The target is the transcriptional regulator WhiB from Actinomycetes, or possibly one domain of it. The site combines an acidic stretch, a neighbouring cluster of aromatic side chains and the start of the chain.

Target sequence: MDWKLDAACQGEDPERFFPVGHSGSALLQEQQAKDVCRRCPVVEQCLAWAMDTRQEFGVWGGRNEDERRSMRRRAARQTRTDTSRS

Starting design, a 93-residue minibinder: SLARRARRDFRRVQRLMRRTPGRAPSAEAIETLQRVYDALVELLPGNIHAKRSRRRFTAARRAGRLTREPMRSQQRRANMFVAMKIEPIIKAQ

Structure prediction before any mutation:
């Protein structure tokens, strides 16, 4: 079964999930998108998918682009730390 | 199938935009994204957001407003449709 069909964002305007800039209205738009993701029954699957496919832009799985980038950097540091343990 | 072609064309837009960092979008990238939006409207006939998104893209194209950042915004919107609506169609085929 494709989890994407159950996503809360299926009925939303895609524009909501791609705020542009750092203005007050862009931050409000981002928060509104995250509110939709908070109600999404498949939010965890969505975030995992966005991380696996390296989505660069937009709110996916309740996380913005900077948050996902930080998550990837943290995971990369963990891998290097694990590899250096012998 | 039209869904697989739309996905392929979208991935081509991604490659074309990636190859020209900091530069204006090529005519090829713009034409290819137009084909993606045309396919989205055909594949999602009841979807008012797909129709509006294509209309906004076409208007920006005709007005000469598809500089780099507006083009990337259009690309991001199309990505949402491809990822969330077209991929399930392909998977069901």
């Amino acid at each position: 079964m494709d989890w994407k069909l159950d996503a809360a964002c299926q009925g939303e305007d895609p524009e909501r999930f791609f705020p542009v800039g750092h203005s007050g209205s862009a931050l409000l738009q981002e928060q509104q998108a995250k509110d939709v993701c908070r109600r999404c029954p498949v939010v965890e699957q969505c975030l995992a998918w966005a991380m696996d496919t390296r989505q660069e832009f937009g709110v996916w799985g309740g996380r913005n682009e900077d948050e996902r980038r930080s998550m990837r950097r943290r995971a990369a540091r963990q891998t290097r730390t694990d590899t250096s343990r012998s | 199938s039209l869904a697989r072609r739309a996905r392929r064309d979208f991935r081509r837009v991604q490659r074309l935009m990636r190859r020209t960092p900091g530069r204006a979008p090529s005519a090829e990238a713009i034409e290819t994204l137009q084909r993606v939006y045309d396919a989205l409207v055909e594949l999602l006939p009841g979807n008012i957001h797909a129709k509006r998104s294509r209309r906004r893209f076409t208007a920006a194209r005709r007005a000469g407003r598809l500089t780099r950042e507006p083009m990337r915004s259009q690309q991001r919107r199309a990505n949402m449709f491809v990822a969330m609506k077209i991929e399930p169609i392909i998977k069901a085929q």

The binder's third helix faces the target's acidic Asp13 and Glu15. Its fourth helix crosses a hydrophobic patch formed by target Cys9, Pro14, Phe17, Phe18 and Trp60, then reaches Asp2, Lys4 and Leu5. Every structure and binding outcome here is computed, and none is measured.

## Variant 1: Pro88Lys

Binder Pro88, late in the fourth helix, rests against target Asp2, Lys4 and Leu5. The predicted effect of Pro88Lys is to weaken binding greatly, so the starting design remains the running best. The variant has no reliable bound structure from which to read contacts. A long, charged side chain may be a poor substitute for a compact ring, especially beside the target's positive Lys4.

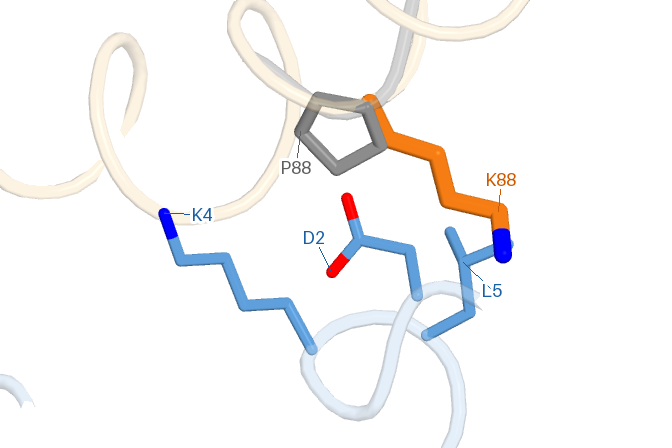
Pro88Lys laid onto the earlier design's pose, with the old side chain gray, the new one orange and target Asp2, Lys4 and Leu5 blue. In every panel, a dashed line is a polar contact in that particular model; the text counts only contacts that most of the models share.

## Variant 2: Ser53His

Ser53, on the binder's third helix, makes no lasting contact with the target. Carrying Ser53His, the design is predicted to bind more strongly and becomes the running best. His53 hydrogen-bonds to target Asp13 and lies against both Asp13 and Glu15. Histidine probably carries a hydrogen-bond donor across a gap that serine is too short to span.

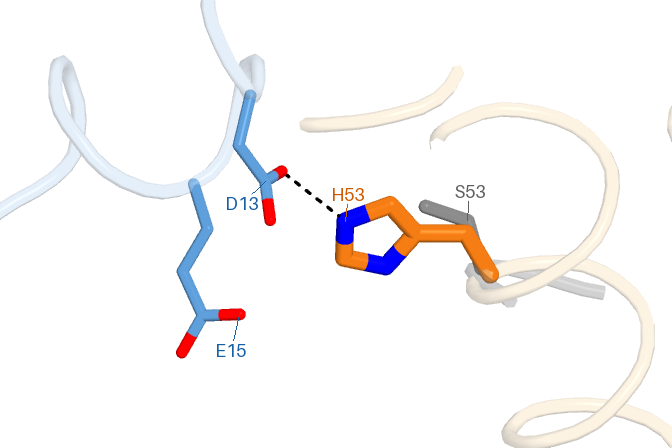
Ser53His beside target Asp13 and Glu15.

## Variant 3: Arg56Leu/Met84Gln

Binder Arg56 forms a salt bridge with target Glu15, while binder Met84 touches target Lys4 and Trp60 and has a backbone hydrogen bond to Gln10. Predicted affinity after Arg56Leu/Met84Gln stands far below that of the running best, and the pair is dropped. No dependable pose emerges. Losing a charge pair and making a hydrophobic contact polar could each be costly, but their shares cannot be separated.

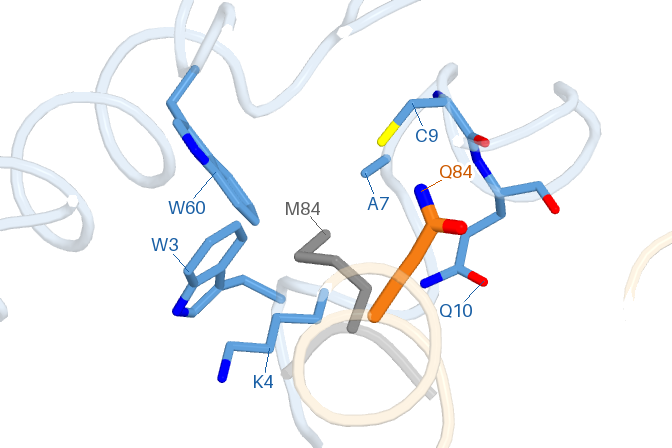
Met84Gln laid onto the earlier design's pose, near target Lys4, Cys9, Gln10 and Trp60.

## Variant 4: Pro88Ile

This replacement puts a branched hydrocarbon where the binder's proline meets target Asp2, Lys4 and Leu5. With Pro88Ile in place, the target is predicted to be engaged worse than by the running best, so proline stays. Ile88 still touches Lys4 and Leu5 but loses Asp2, while binder Met84 picks up target Trp3. Hydrophobicity alone seems insufficient here; proline's shape or its restraint on the backbone may matter.

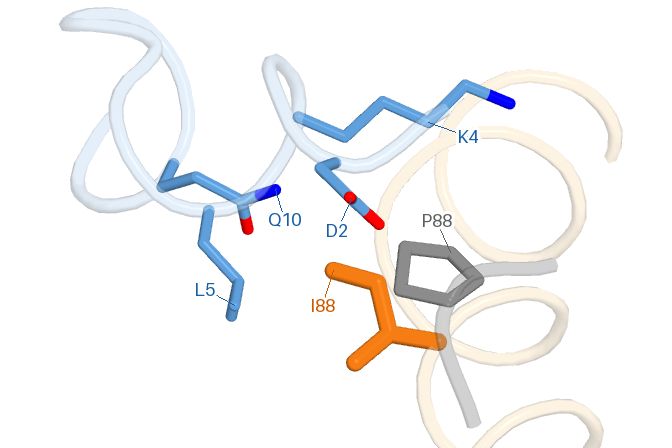
Pro88Ile with target Asp2, Lys4, Leu5 and Gln10.

## Variant 5: Asn79Thr/Ala83Lys

On the binder's fourth helix, Asn79 hydrogen-bonds to target Gln55, and Ala83 sits against target Trp49 with a backbone hydrogen bond to Lys4. The Asn79Thr/Ala83Lys variant is one to drop, as it is predicted to bind worse.

Thr79 only grazes target Phe18, Gln55 and Trp60, whereas Lys83 keeps alanine's contacts. Binder Glu87 gains a salt bridge to target Lys4, and binder Met80 loses target Cys9. The missing hydrogen bond is a plausible cause, though lysine's bulk may contribute.

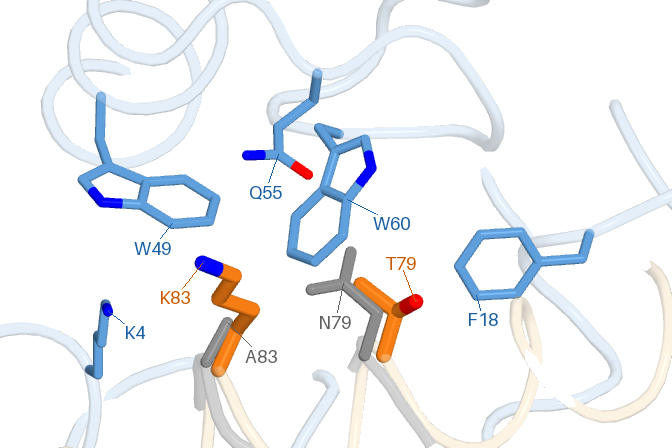
Asn79Thr/Ala83Lys with target Lys4, Phe18, Trp49, Gln55 and Trp60.

## Variant 6: Met80His

Binder Met80 lies at the heart of the interface, among target Cys9, Pro14, Phe17, Phe18 and Trp60. What Met80His does to modelled binding is strengthen it greatly, and it joins Ser53His in the running best. His80 touches the same residues, so the contacts alone do not explain the gain. A flat, rigid ring may fit among the aromatic side chains better than flexible methionine.

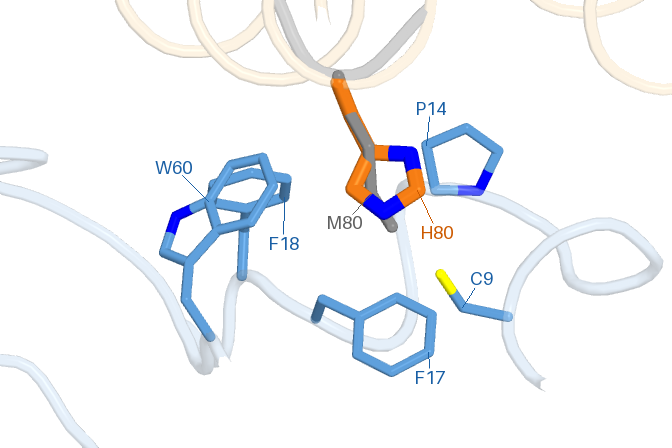
Met80His among target Cys9, Pro14, Phe17, Phe18 and Trp60.

## Variant 7: His49Asp

His49, on the binder's third helix, leans on target Asp13 and Pro14. Carrying His49Asp, the design is expected to be a far weaker binder than the running best, and it is set aside. Asp49 loses Pro14 and places its negative charge close to that of Asp13. Repulsion between the carboxylates probably compounds the loss of packing.

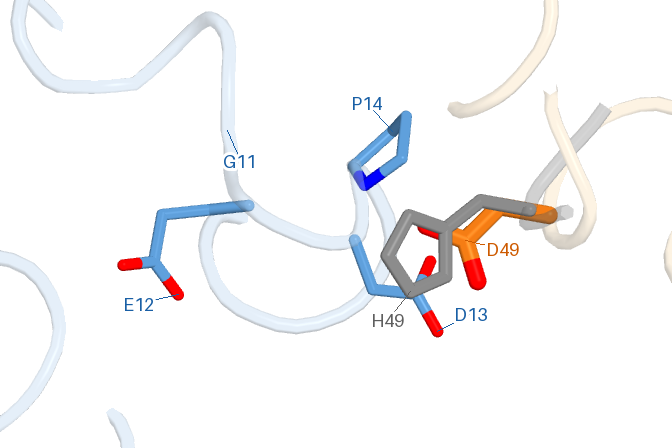
His49Asp with target Gly11, Glu12, Asp13 and Pro14.

## Variant 8: His53Thr

Binder His53 hydrogen-bonds to target Asp13 and also touches Glu15. Computed affinity after His53Thr stands below that of the running best, so histidine is retained. Thr53 has no persistent target contact; elsewhere, binder His49 gains target Glu12 and binder His80 loses target Phe17. Like serine, threonine appears too short to reach the acidic pair.

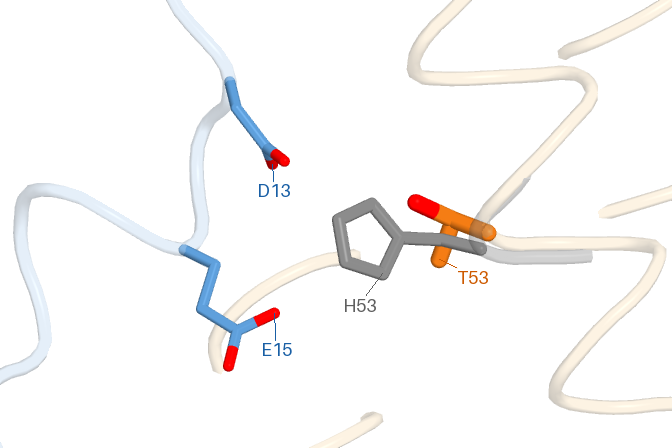
His53Thr beside target Asp13 and Glu15.

## Variant 9: His49Asn/Phe81Tyr

Binder His49 and Phe81 both touch target Pro14, and His49 also meets Asp13. With His49Asn/Phe81Tyr in place, predicted engagement of the target is poorer than with the running best, and neither replacement is kept. Asn49 holds only Asp13, Tyr81 stays on Pro14, and binder His80 loses target Phe17. Reduced packing at position 49 may be responsible, although the tyrosine hydroxyl cannot be ruled out.

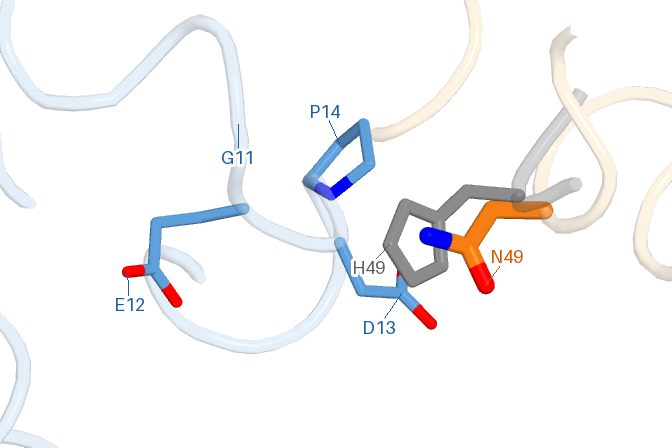
His49Asn with target Gly11, Glu12, Asp13 and Pro14.

## Variant 10: Ala24Pro

Ala24 lies in a binder loop with no regular target contact. The Ala24Pro variant brings no real gain or loss in predicted binding and is not carried forward. Pro24 likewise stays off the target, which suggests that stiffening this loop matters little to the interface.

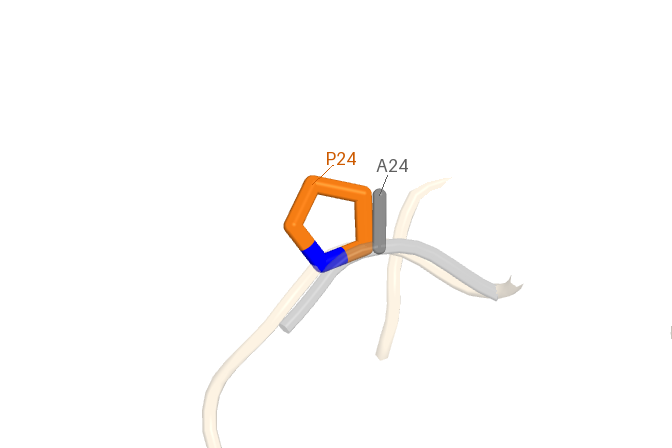
Ala24Pro, with no target residue near enough to be drawn.

## Variant 11: His80Arg/Met84Gly

Binder His80 occupies the hydrophobic patch, and Met84, one turn along, touches target Lys4, Cys9 and Trp60 and has a backbone hydrogen bond to Gln10. What His80Arg/Met84Gly does to predicted binding is weaken it sharply, leaving the running best unchanged. The binder cannot be placed with confidence. Arginine brings charge to a largely nonpolar surface, while glycine removes a side chain and tends to destabilize helices; either could be to blame.

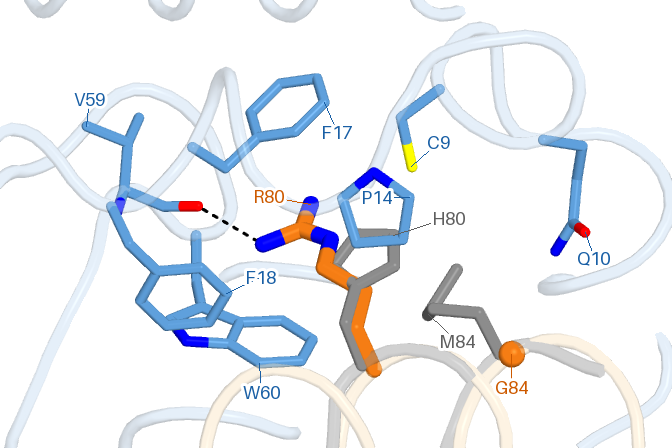
His80Arg/Met84Gly with target Cys9, Pro14, Phe17, Phe18 and Trp60.

## Variant 12: Phe81Ser/Pro88Val

Binder Phe81 covers target Pro14, and binder Pro88 meets target Asp2, Lys4 and Leu5. Carrying Phe81Ser/Pro88Val, the design is predicted to bind more weakly than the running best and is discarded. Ser81 hardly reaches Pro14, Val88 keeps proline's partners, and binder Met84 adds target Trp3. Uncovering Pro14 is a likely cost, but Variant 4 suggests that giving up proline also counts.

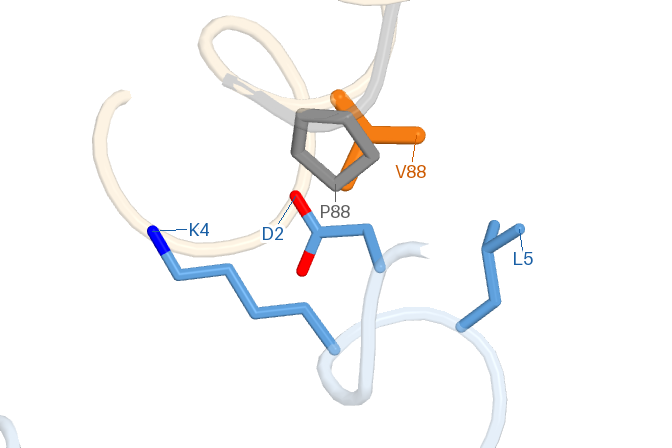
Pro88Val with target Asp2, Lys4 and Leu5.

## Variant 13: His80Trp

A larger ring now replaces binder His80, which contacts target Cys9, Pro14, Phe17, Phe18 and Trp60. Modelled affinity after His80Trp stands about level with that of the running best, which keeps histidine. Trp80 retains all these partners except Phe17, and binder Arg77 gains target Phe18. That two such different rings fare alike suggests that a flat aromatic face matters more than exact size.

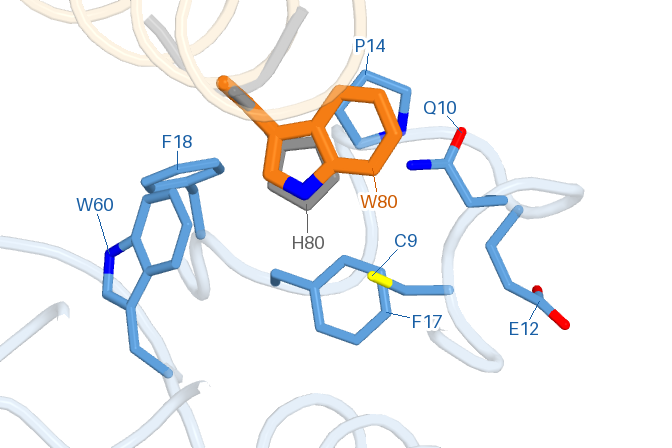
His80Trp among target Cys9, Pro14, Phe17, Phe18 and Trp60.

## Variant 14: His49Val/Arg56Tyr

Binder His49 rests on target Asp13 and Pro14, while binder Arg56 pairs with target Glu15. With His49Val/Arg56Tyr in place, the target is expected to be engaged less well than by the running best, so both are dropped. Val49 touches only Asp13, Tyr56 finds no stable partner, and binder His53 loses Glu15. Both the lost salt bridge and the lost Pro14 contact may contribute.

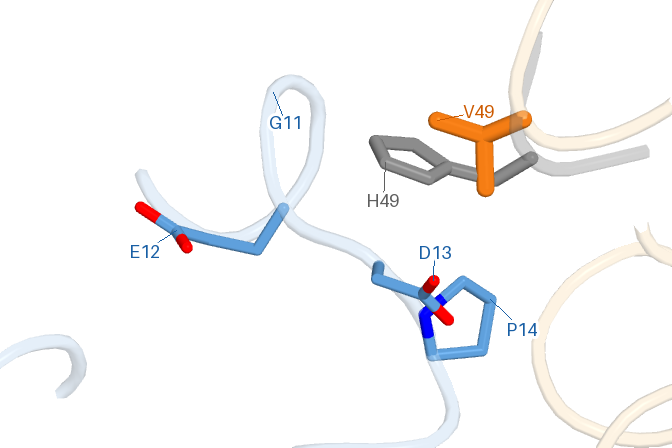
His49Val with target Gly11, Glu12, Asp13 and Pro14.

## Variant 15: His49Lys/Pro88Trp

These replacements alter two separate contacts: binder His49 on target Asp13 and Pro14, and binder Pro88 on target Asp2, Lys4 and Leu5. The His49Lys/Pro88Trp variant is rejected, with far worse predicted binding. There is no trustworthy pose to inspect. Lysine might seem suited to an acidic neighbourhood, but it lacks histidine's ring, and tryptophan may be too bulky for proline's place. Neither effect is isolated.

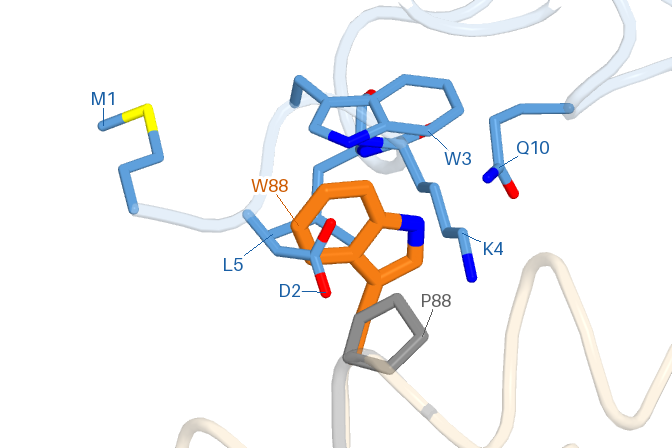
Pro88Trp laid onto the earlier design's pose, near target Asp2, Trp3, Lys4 and Leu5.

## Variant 16: Ser73Arg/Arg77Ile

On the binder's fourth helix, Ser73 has no consistent target contact, and Arg77 lies against target Glu15. The computed effect of Ser73Arg/Arg77Ile is to strengthen binding, and both replacements enter the running best.

Arg73 forms a salt bridge with target Glu15, touches Val20 and hydrogen-bonds to the backbone of Phe18. Ile77 preserves the packing against Glu15. The new reach from position 73 is an attractive explanation, but the gain belongs to the pair.

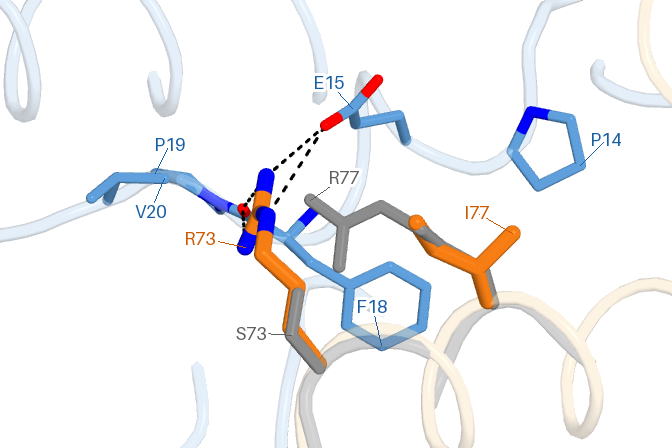
Ser73Arg/Arg77Ile with target Pro14, Glu15, Phe18, Pro19 and Val20.

## Variant 17: Arg73Tyr/Ala83Gln

Binder Arg73 engages target Glu15, Val20 and the Phe18 backbone, while binder Ala83 contacts target Trp49 and Lys4. Carrying Arg73Tyr/Ala83Gln, the design is predicted to bind much like the running best, which stays in place.

Tyr73 hydrogen-bonds to Glu15 and lies against it and Val20, Gln83 keeps alanine's contacts, and binder Ile77 adds target Pro14. A salt bridge from position 73 may therefore be dispensable, unless the two replacements offset each other.

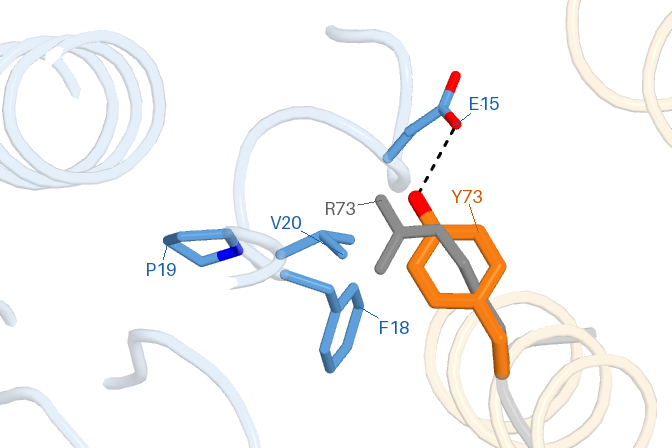
Arg73Tyr with target Glu15, Phe18, Pro19 and Val20.

## What this target wants from a binder

The best design overall is Variant 16, which carries Ser53His/Ser73Arg/Arg77Ile/Met80His. It is predicted to bind far better than the start, with a confidently modelled interface.

Final sequence: SLARRARRDFRRVQRLMRRTPGRAPSAEAIETLQRVYDALVELLPGNIHAKRHRRRFTAARRAGRLTREPMRRQQRIANHFVAMKIEPIIKAQ

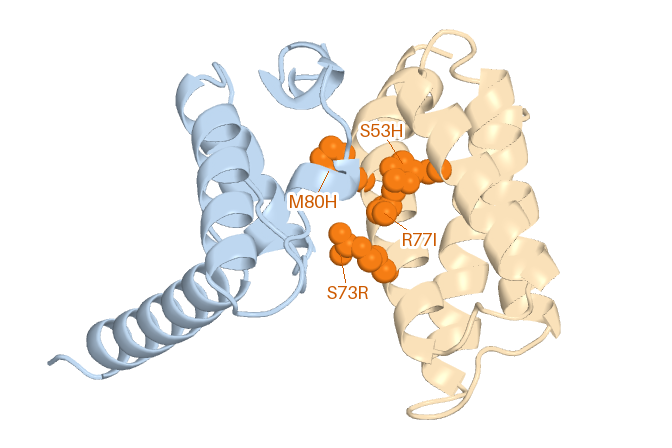
The final complex, with the target pale blue, the binder pale orange and side chains that differ from the start as orange spheres.

At the centre, the predictions favor an aromatic ring at binder position 80, either histidine or tryptophan, against the target's hydrophobic patch. Around it they support keeping the binder's nonpolar Phe81 and Met84 and hydrogen-bonding Asn79, although that evidence comes from paired replacements. Proline is preferred at position 88.

Along the target's acidic stretch, they favor hydrogen-bond donors and positive charges with enough reach: binder His53, Arg56 and, together with Ile77, Arg73, for which tyrosine may substitute. Binder His49 is the only residue tried at its position that is modelled touching both target Asp13 and Pro14. The binder's Arg52, Arg76, Lys85 and Lys91 also make contacts, but their importance is untested.

The predictions argue against a negative charge at binder position 49, a short side chain at 53 and the loss of proline at 88. Less directly, they warn against putting arginine at 80 or stripping away the nonpolar side chains around it.